The target is 5-formyltetrahydrofolate cyclo-ligase from Pectinatus.

Target sequence: MQNKKELRRMMLSSRRSLSSNERNIYSQSITANLINSNIYKEAAHIMAYAAMPDEVQTNMLLEKILADGKTLCIPYITDLKQGLMQAAIIKNINDLVIGTSNILTVSDNNKHYLAPEKLDLIIVPGVAFTPDKYRLGMGGGFYDRFLPQAFNAVYAGIFFSLQQVKTLPLDATDVPLDIIFTENHIWE

Starting nanobody, numbered sequentially along the chain: QVQLQESGGGLVQAGGSLRLSCAASGTDISRQTMGWYRQAPGKEREFVAAINRREFTYYADSVKGRFTISRDNAKNTVYLQMNSLKPEDTAVYYCAVRRPRRRNRGARRYWGQGTQVTVSS

Here is the predicted structure of the unmutated complex.
């Protein structure tokens, strides 16, 4: 089994091989699978990330959450070295700014946090996943530290199907997901 | 029916120690994520510690290095060893279980009734 650093490198290369058009089409399919699910329909308070260019794209999802009258939270990094973040409420997509680690998030002056136990659904990114719903992240441990705080939420991963692997080298820190959406399958 | 019963709370001086226990029935804790949460009066319930089915442990930053979560699968019991207690640790402490999602419906989260911990200065 490869170590996590080597696997990240390989899987990031694989993910980057998608054309922009393929990425958009697959991201639309993933979004459709998610928004048509009962876990989405029943959720009132949703945390979802603003995608980097090579990730599953979330702009349609973020807009849909707000259009449905749900509370949208964006990850806000509070301590980069310790891998800590909070769920920051955002009411308008146009209020996103570039923050820590070049991710889109809320401005430092305008942040309002939602307590993690109030979240109903958390959309989790990653570089690889297994059918038993473990993921490989970027190595900062942000979601692995955040997810246990959000006891009531459904932990939903969104991945391109090519990000599937048979096994992952699991650290003691790894938190499993509840469900994974890809463009062609839902892992429950 | 899943039931969680916390014990071991009480009054303790700052700098002291307590060990909380959570006896579970109706579920096999060796297959679950188990956690401890706490709620001070007038505050939101907050995460303290968790242990997954592979024995990995997670801690809130405020308790890291002072608290240790562990479990005894034979006794179906989860523990929270709390050392170097501070007045800020005063809260009702709740045990919780988070069961894995299955294809079919079913309750996936359960809470205990809580045990009071009071740390005096």
């Amino acid at each position: 089994m490869q170590n996590k650093k080597e696997l990240r490198r390989m899987m990031l290369s694989s993910r980057r091989s998608l054309s922009s058009n393929e990425r958009n089409i697959y991201s639309q399919s993933i979004t459709a699978n998610l928004i048509n699910s009962n876990i989405y329909k029943e959720a009132a308070h949703i945390m979802a990330y603003a995608a980097m260019p090579d990730e599953v794209q979330t702009n349609m999802l973020l807009e849909k959450i707000l259009a449905d009258g749900k509370t949208l939270c964006i990850p806000y990094i509070t301590d980069l070295k310790q891998g800590l973040m909070q769920a920051a409420i955002i009411k308008n997509i146009n209020d996103l700014v570039i923050g820590t680690s070049n991710i889109l998030t809320v401005s430092d002056n305008n942040k309002h946090y939602l307590a993690p136990e109030k979240l109903d659904l958390i959309i989790v990114p990653g570089v690889a996943f297994t059918p038993d719903k473990y993921r490989l992240g970027m190595g900062g441990g942000f979601y692995d530290r955040f997810l246990p705080q959000a006891f009531n939420a459904v932990y939903a991963g969104i991945f391109f199907s090519l990000q599937q692997v048979k096994t992952l080298p699991l650290d003691a820190t790894d938190v499993p997901l509840d469900i994974i959406f890809t463009e062609n399958h839902i892992w429950e | 029916q899943v039931q969680l019963q916390e014990s071991g709370g009480g009054l303790v001086q700052a700098g002291g120690s307590l060990r909380l226990s959570c006896a579970a029935s109706g579920t096999d804790i060796s297959r679950q994520t188990m956690g401890w949460y706490r709620q001070a009066p007038g505050k939101e319930r907050e995460f303290v510690a968790a242990i997954n089915r592979r024995e990995f442990t997670y801690y809130a930053d405020s308790v890291k290095g002072r608290f240790t979560i562990s479990r005894d699968n034979a006794k179906n019991t989860v523990y929270l060893q709390m050392n170097s207690l501070k007045p800020e640790d005063t809260a009702v402490y709740y045990c919780a279980v988070r069961r894995p999602r299955r294809r079919n419906r079913g309750a996936r989260r359960y809470w205990g009734q809580g045990t009071q911990v009071t740390v005096s200065s």

All structures and binding effects here are computed predictions, not measurements.

The first round pairs two nanobody changes in CDR2, Arg54→Tyr and Tyr58→Arg. Arg54 rests on the target's Leu170, while Tyr58 lies against its Pro148 and Val175 and hydrogen-bonds to its Thr173 backbone. Predicted affinity falls relative to the running best, here the starting design. The variant cannot be placed reliably, and either change could be responsible.

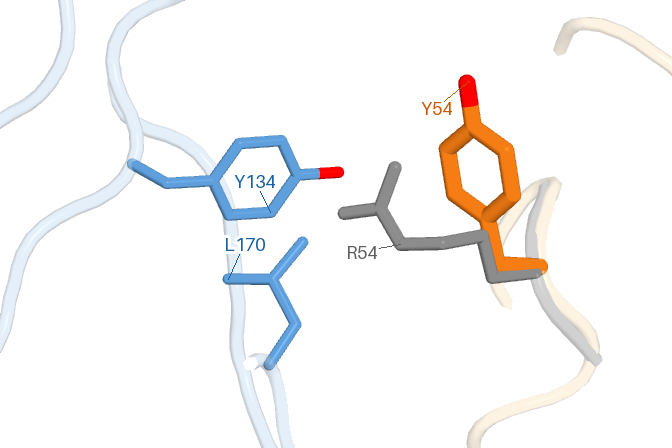
Arg54→Tyr, overlaid on the earlier pose near Tyr134 and Leu170, with the old side chain gray, the new one orange and target residues blue. Here and below, any dashes link polar atoms that lie close in one sampled model; the discussion ignores those that don't recur across predictions.

Round two combines Arg54→Phe, at the same Leu170 contact, with Val97→Ile in CDR3, where valine only grazes the target's Phe151. The predicted advantage goes to the running best. Again no dependable pose emerges. An aromatic ring may suit position 54 poorly, but neither round tests that alone.

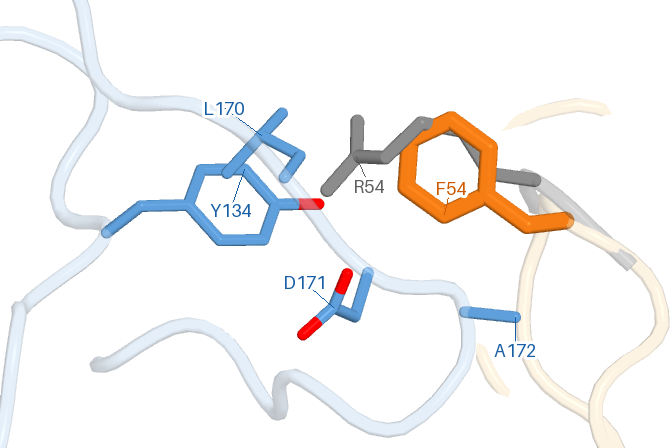
Arg54→Phe beside the target's Tyr134, Leu170, Asp171 and Ala172.

Next comes Arg98→Leu in CDR3. This arginine lies against the target's Phe151 and Tyr155, hydrogen-bonds to its Ala153 backbone and forms a salt bridge with its Asp178. The change is predicted to reduce affinity, and the pose becomes uncertain. Leucine offers a hydrophobic surface but can make neither polar interaction, which probably explains the loss.

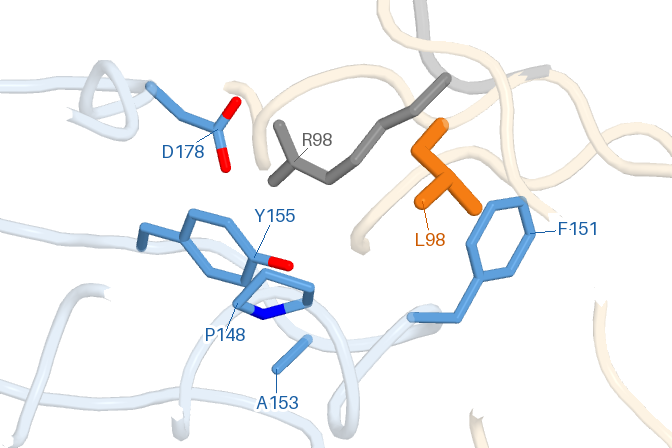
Arg98→Leu, overlaid on the earlier pose among the target's Phe151, Ala153, Tyr155 and Asp178.

Arg109→Gly removes another CDR3 arginine, one that touches the target's Phe151 and Asn152, hydrogen-bonds to the backbone at Phe151 and Ala153, and also pairs with Asp178. Predicted affinity rises, and this variant becomes the running best. Gly109 hydrogen-bonds through its own backbone to Asn152 and the Phe151 backbone, while framework residues Tyr37 and Trp111 gain contacts with the target's Gln149 and Glu117, respectively. Glycine may let the loop settle closer, with Arg98 still available to serve Asp178.

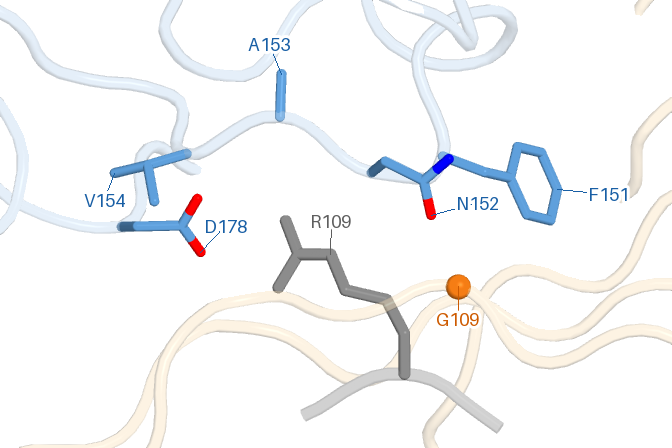
Arg109→Gly beside the target's Phe151, Asn152, Ala153 and Asp178.

Next door, Arg108→Lys alters a residue that only brushes the target's Phe151 and Asn152. In predicted binding, it ties with the running best. Lysine keeps the charge and is just as peripheral, so there is presumably little to gain or lose.

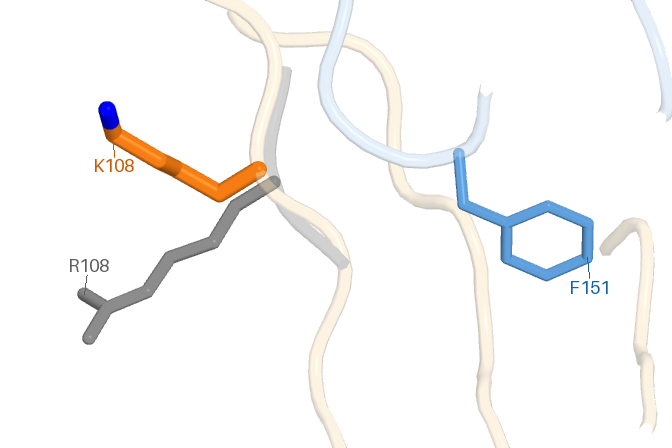
Arg108→Lys near the target's Phe151.

Gly35→Ala adds a methyl group in CDR1, where glycine makes only glancing contact with the target's Phe151. The change is predicted to reduce affinity severely, and no reliable pose remains. The absence of a side chain here may be what leaves room for the target's ring.

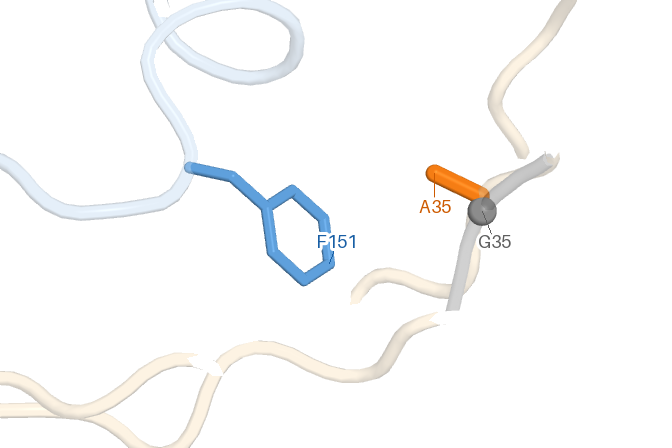
Gly35→Ala next to the target's Phe151.

Round seven tries Arg103→Asn at a CDR3 position with no steady target contact. Predicted affinity stays about level, and the running best stands. Asparagine finds no lasting partner either, and although some contacts shift elsewhere, this side chain seems to contribute little.

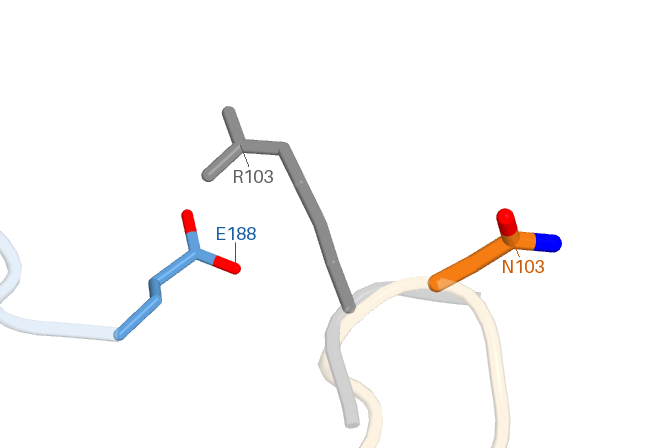
Arg103→Asn, shown with the target's Glu188.

Ala96→Ser adds a hydroxyl to a CDR3 residue that sits against the target's Phe151. Predicted binding favors the running best by a wide margin. The variant has no trustworthy pose, plausibly because a polar group is costly to bury against a phenyl ring.

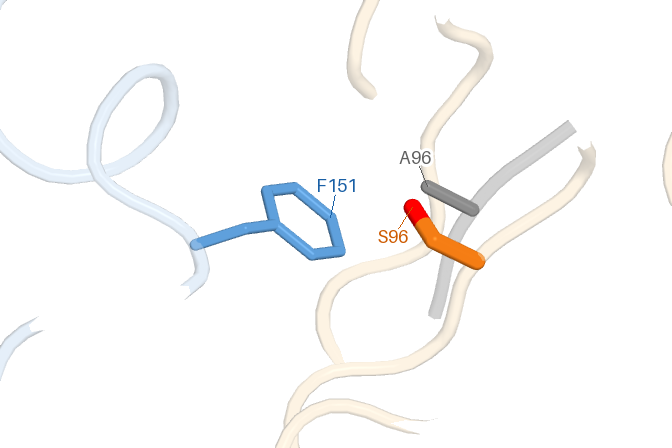
Ala96→Ser against the target's Phe151.

Gly35→Val and Asn52→Trp then come together. Gly35 borders the target's Phe151, and Asn52, in CDR2, now hydrogen-bonds to its Ala172 backbone. The pair is predicted to reduce affinity. The nanobody shifts: Trp52 meets the target's Pro148, Val175 and Pro176, Val35 has no steady contact, and Thr33 loses its hold on Phe151. Added bulk may displace the binder, though the two effects cannot be separated.

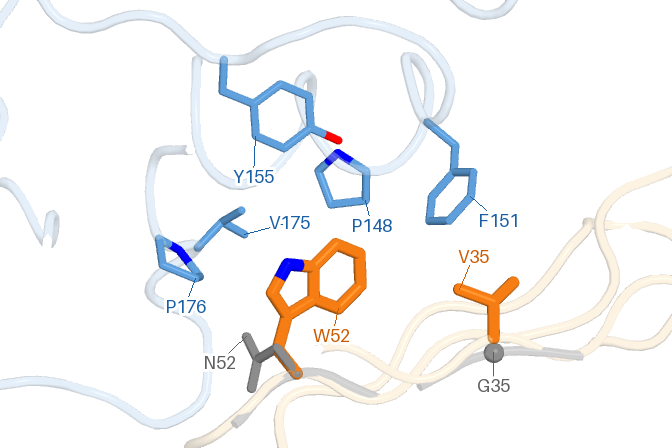
Asn52→Trp and Gly35→Val, with the old binder overlaid on the new pose near the target's Pro148, Phe151, Val175 and Pro176.

Tyr58→Val shortens the CDR2 side chain that touches the target's Pro148 and hydrogen-bonds to its Thr173 backbone. Predicted affinity rises, giving a new running best. Valine gives up the hydrogen bond but nestles against the target's Arg145, Pro148 and Gln149, and the binder's Ala50 also reaches Pro148. A compact hydrophobic group seems to fit this helical surface better. The arginine tried earlier would have been long and charged here, though it was never tested alone.

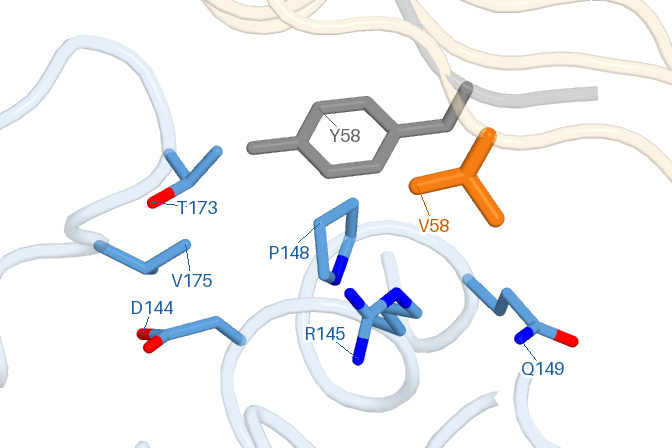
Tyr58→Val beside the target's Arg145, Pro148, Gln149 and Thr173.

Arg108→Leu returns to the arginine that skims the target's Phe151 and Asn152. The predicted comparison is a tie, so the change is not kept. Leucine finds the target's Val154, but losses elsewhere, including the hydrogen bond from Gly109 to Asn152, may cancel that gain.

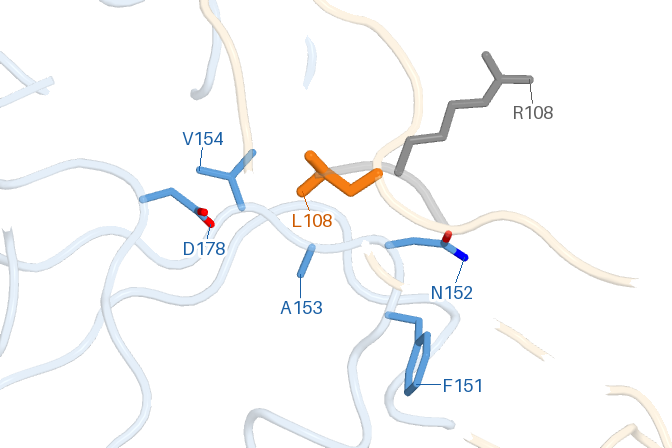
Arg108→Leu near the target's Phe151, Asn152 and Val154.

Arg101→Met alters a CDR3 residue that lies against the target's Asp178 and forms a salt bridge with its Glu188. The change is predicted to reduce affinity sharply, leaving the pose unresolved. Methionine is long and flexible but uncharged, which suggests that this acidic patch needs the positive charge.

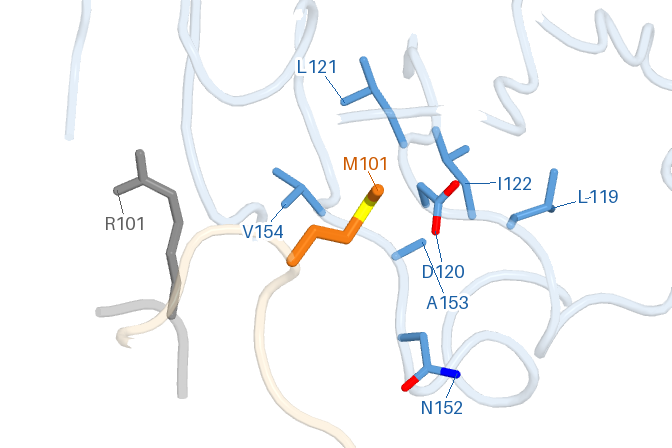
Arg101→Met, overlaid on the earlier pose near the target's Asp120, Asn152, Ala153 and Val154.

Round thirteen combines Phe56→Ser in CDR2 with Ala107→Arg in CDR3. Phe56 rests on the target's Thr173, and Ala107 lightly touches its Phe151 to Val154 stretch and Asp178. Predicted affinity rises, and both changes join the running best. Ser56 contacts the target's Ala172 and Thr173, Arg107 lies against its Asn152, and neighboring Arg108 gains a salt bridge with Asp178. That bridge may help, but neither change can be credited alone.

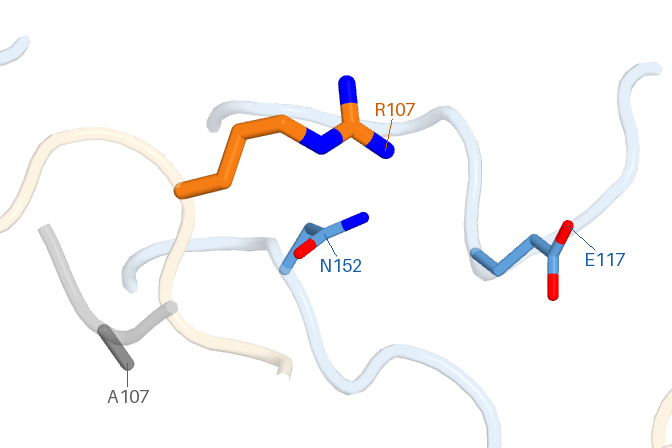
Ala107→Arg, with the old binder overlaid on the new pose near the target's Glu117 and Asn152.

Thr33→Ile enlarges a CDR1 residue that sits against the target's Phe151. The predicted advantage goes to the running best. Isoleucine keeps that contact and adds the target's Pro148, so the contacts do not explain the loss. The site may simply be tight.

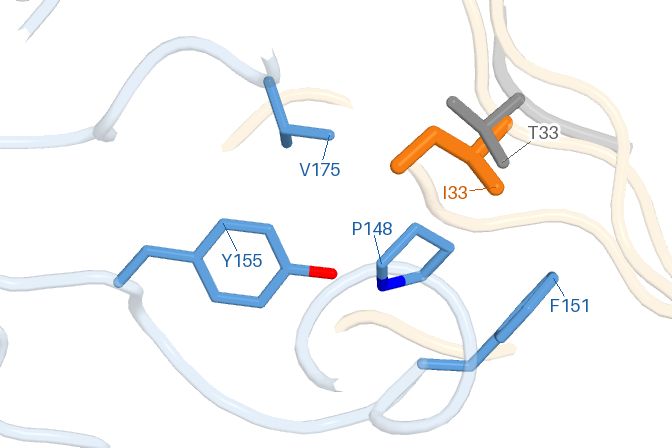
Thr33→Ile near the target's Pro148, Phe151, Tyr155 and Val175.

Thr33→Phe puts a ring in place of the same threonine beside the target's Phe151. The change is predicted to reduce affinity greatly. Phe33 lands on the target's Pro148 and Val175 instead, the pose shifts, and the binder's Tyr37 and Arg45 lose contact with the target's Glu117. Taken with isoleucine, this suggests a penalty that grows with size.

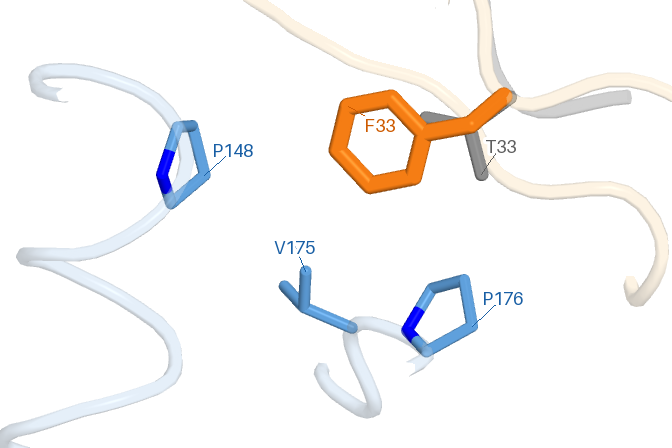
Thr33→Phe, with the old binder overlaid on the new pose near the target's Pro148, Val175 and Pro176.

The best design overall carries Phe56→Ser, Tyr58→Val, Ala107→Arg and Arg109→Gly. It is predicted to bind far better than the start, with a confidently modelled interface.

Its sequence: QVQLQESGGGLVQAGGSLRLSCAASGTDISRQTMGWYRQAPGKEREFVAAINRRESTVYADSVKGRFTISRDNAKNTVYLQMNSLKPEDTAVYYCAVRRPRRRNRGRRGYWGQGTQVTVSS

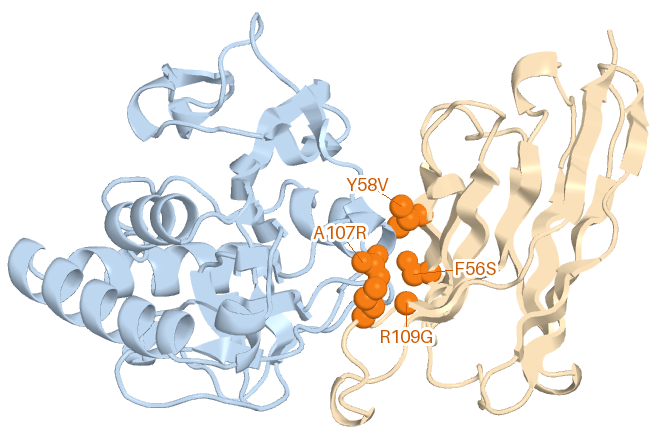
The whole final complex, with the target pale blue, the binder pale orange and the side chains that differ from the start as orange spheres.

The predictions favor a binder built around the target's Phe151, enclosing it with Thr33, Tyr37, Ala50, Ala96, Arg98 and Trp111. Close to that ring they prefer small residues: threonine at 33, glycine at 35, alanine at 96, and glycine at 109 to bring backbone against backbone. They also favor arginines at 98 and 101 for the target's Asp178 and Glu188, and a compact hydrophobic side chain at 58 against its Arg145 and Pro148. The binder's Glu44 and Arg45 pair with the target's Lys118 and Glu117, though neither was varied. Ser56 and Arg107 are supported only as a pair, while positions 103 and 108 tolerated the substitutions tried. The things to avoid are extra bulk at 33 or 35, a hydroxyl at 96, and loss of the charge at 98 or 101.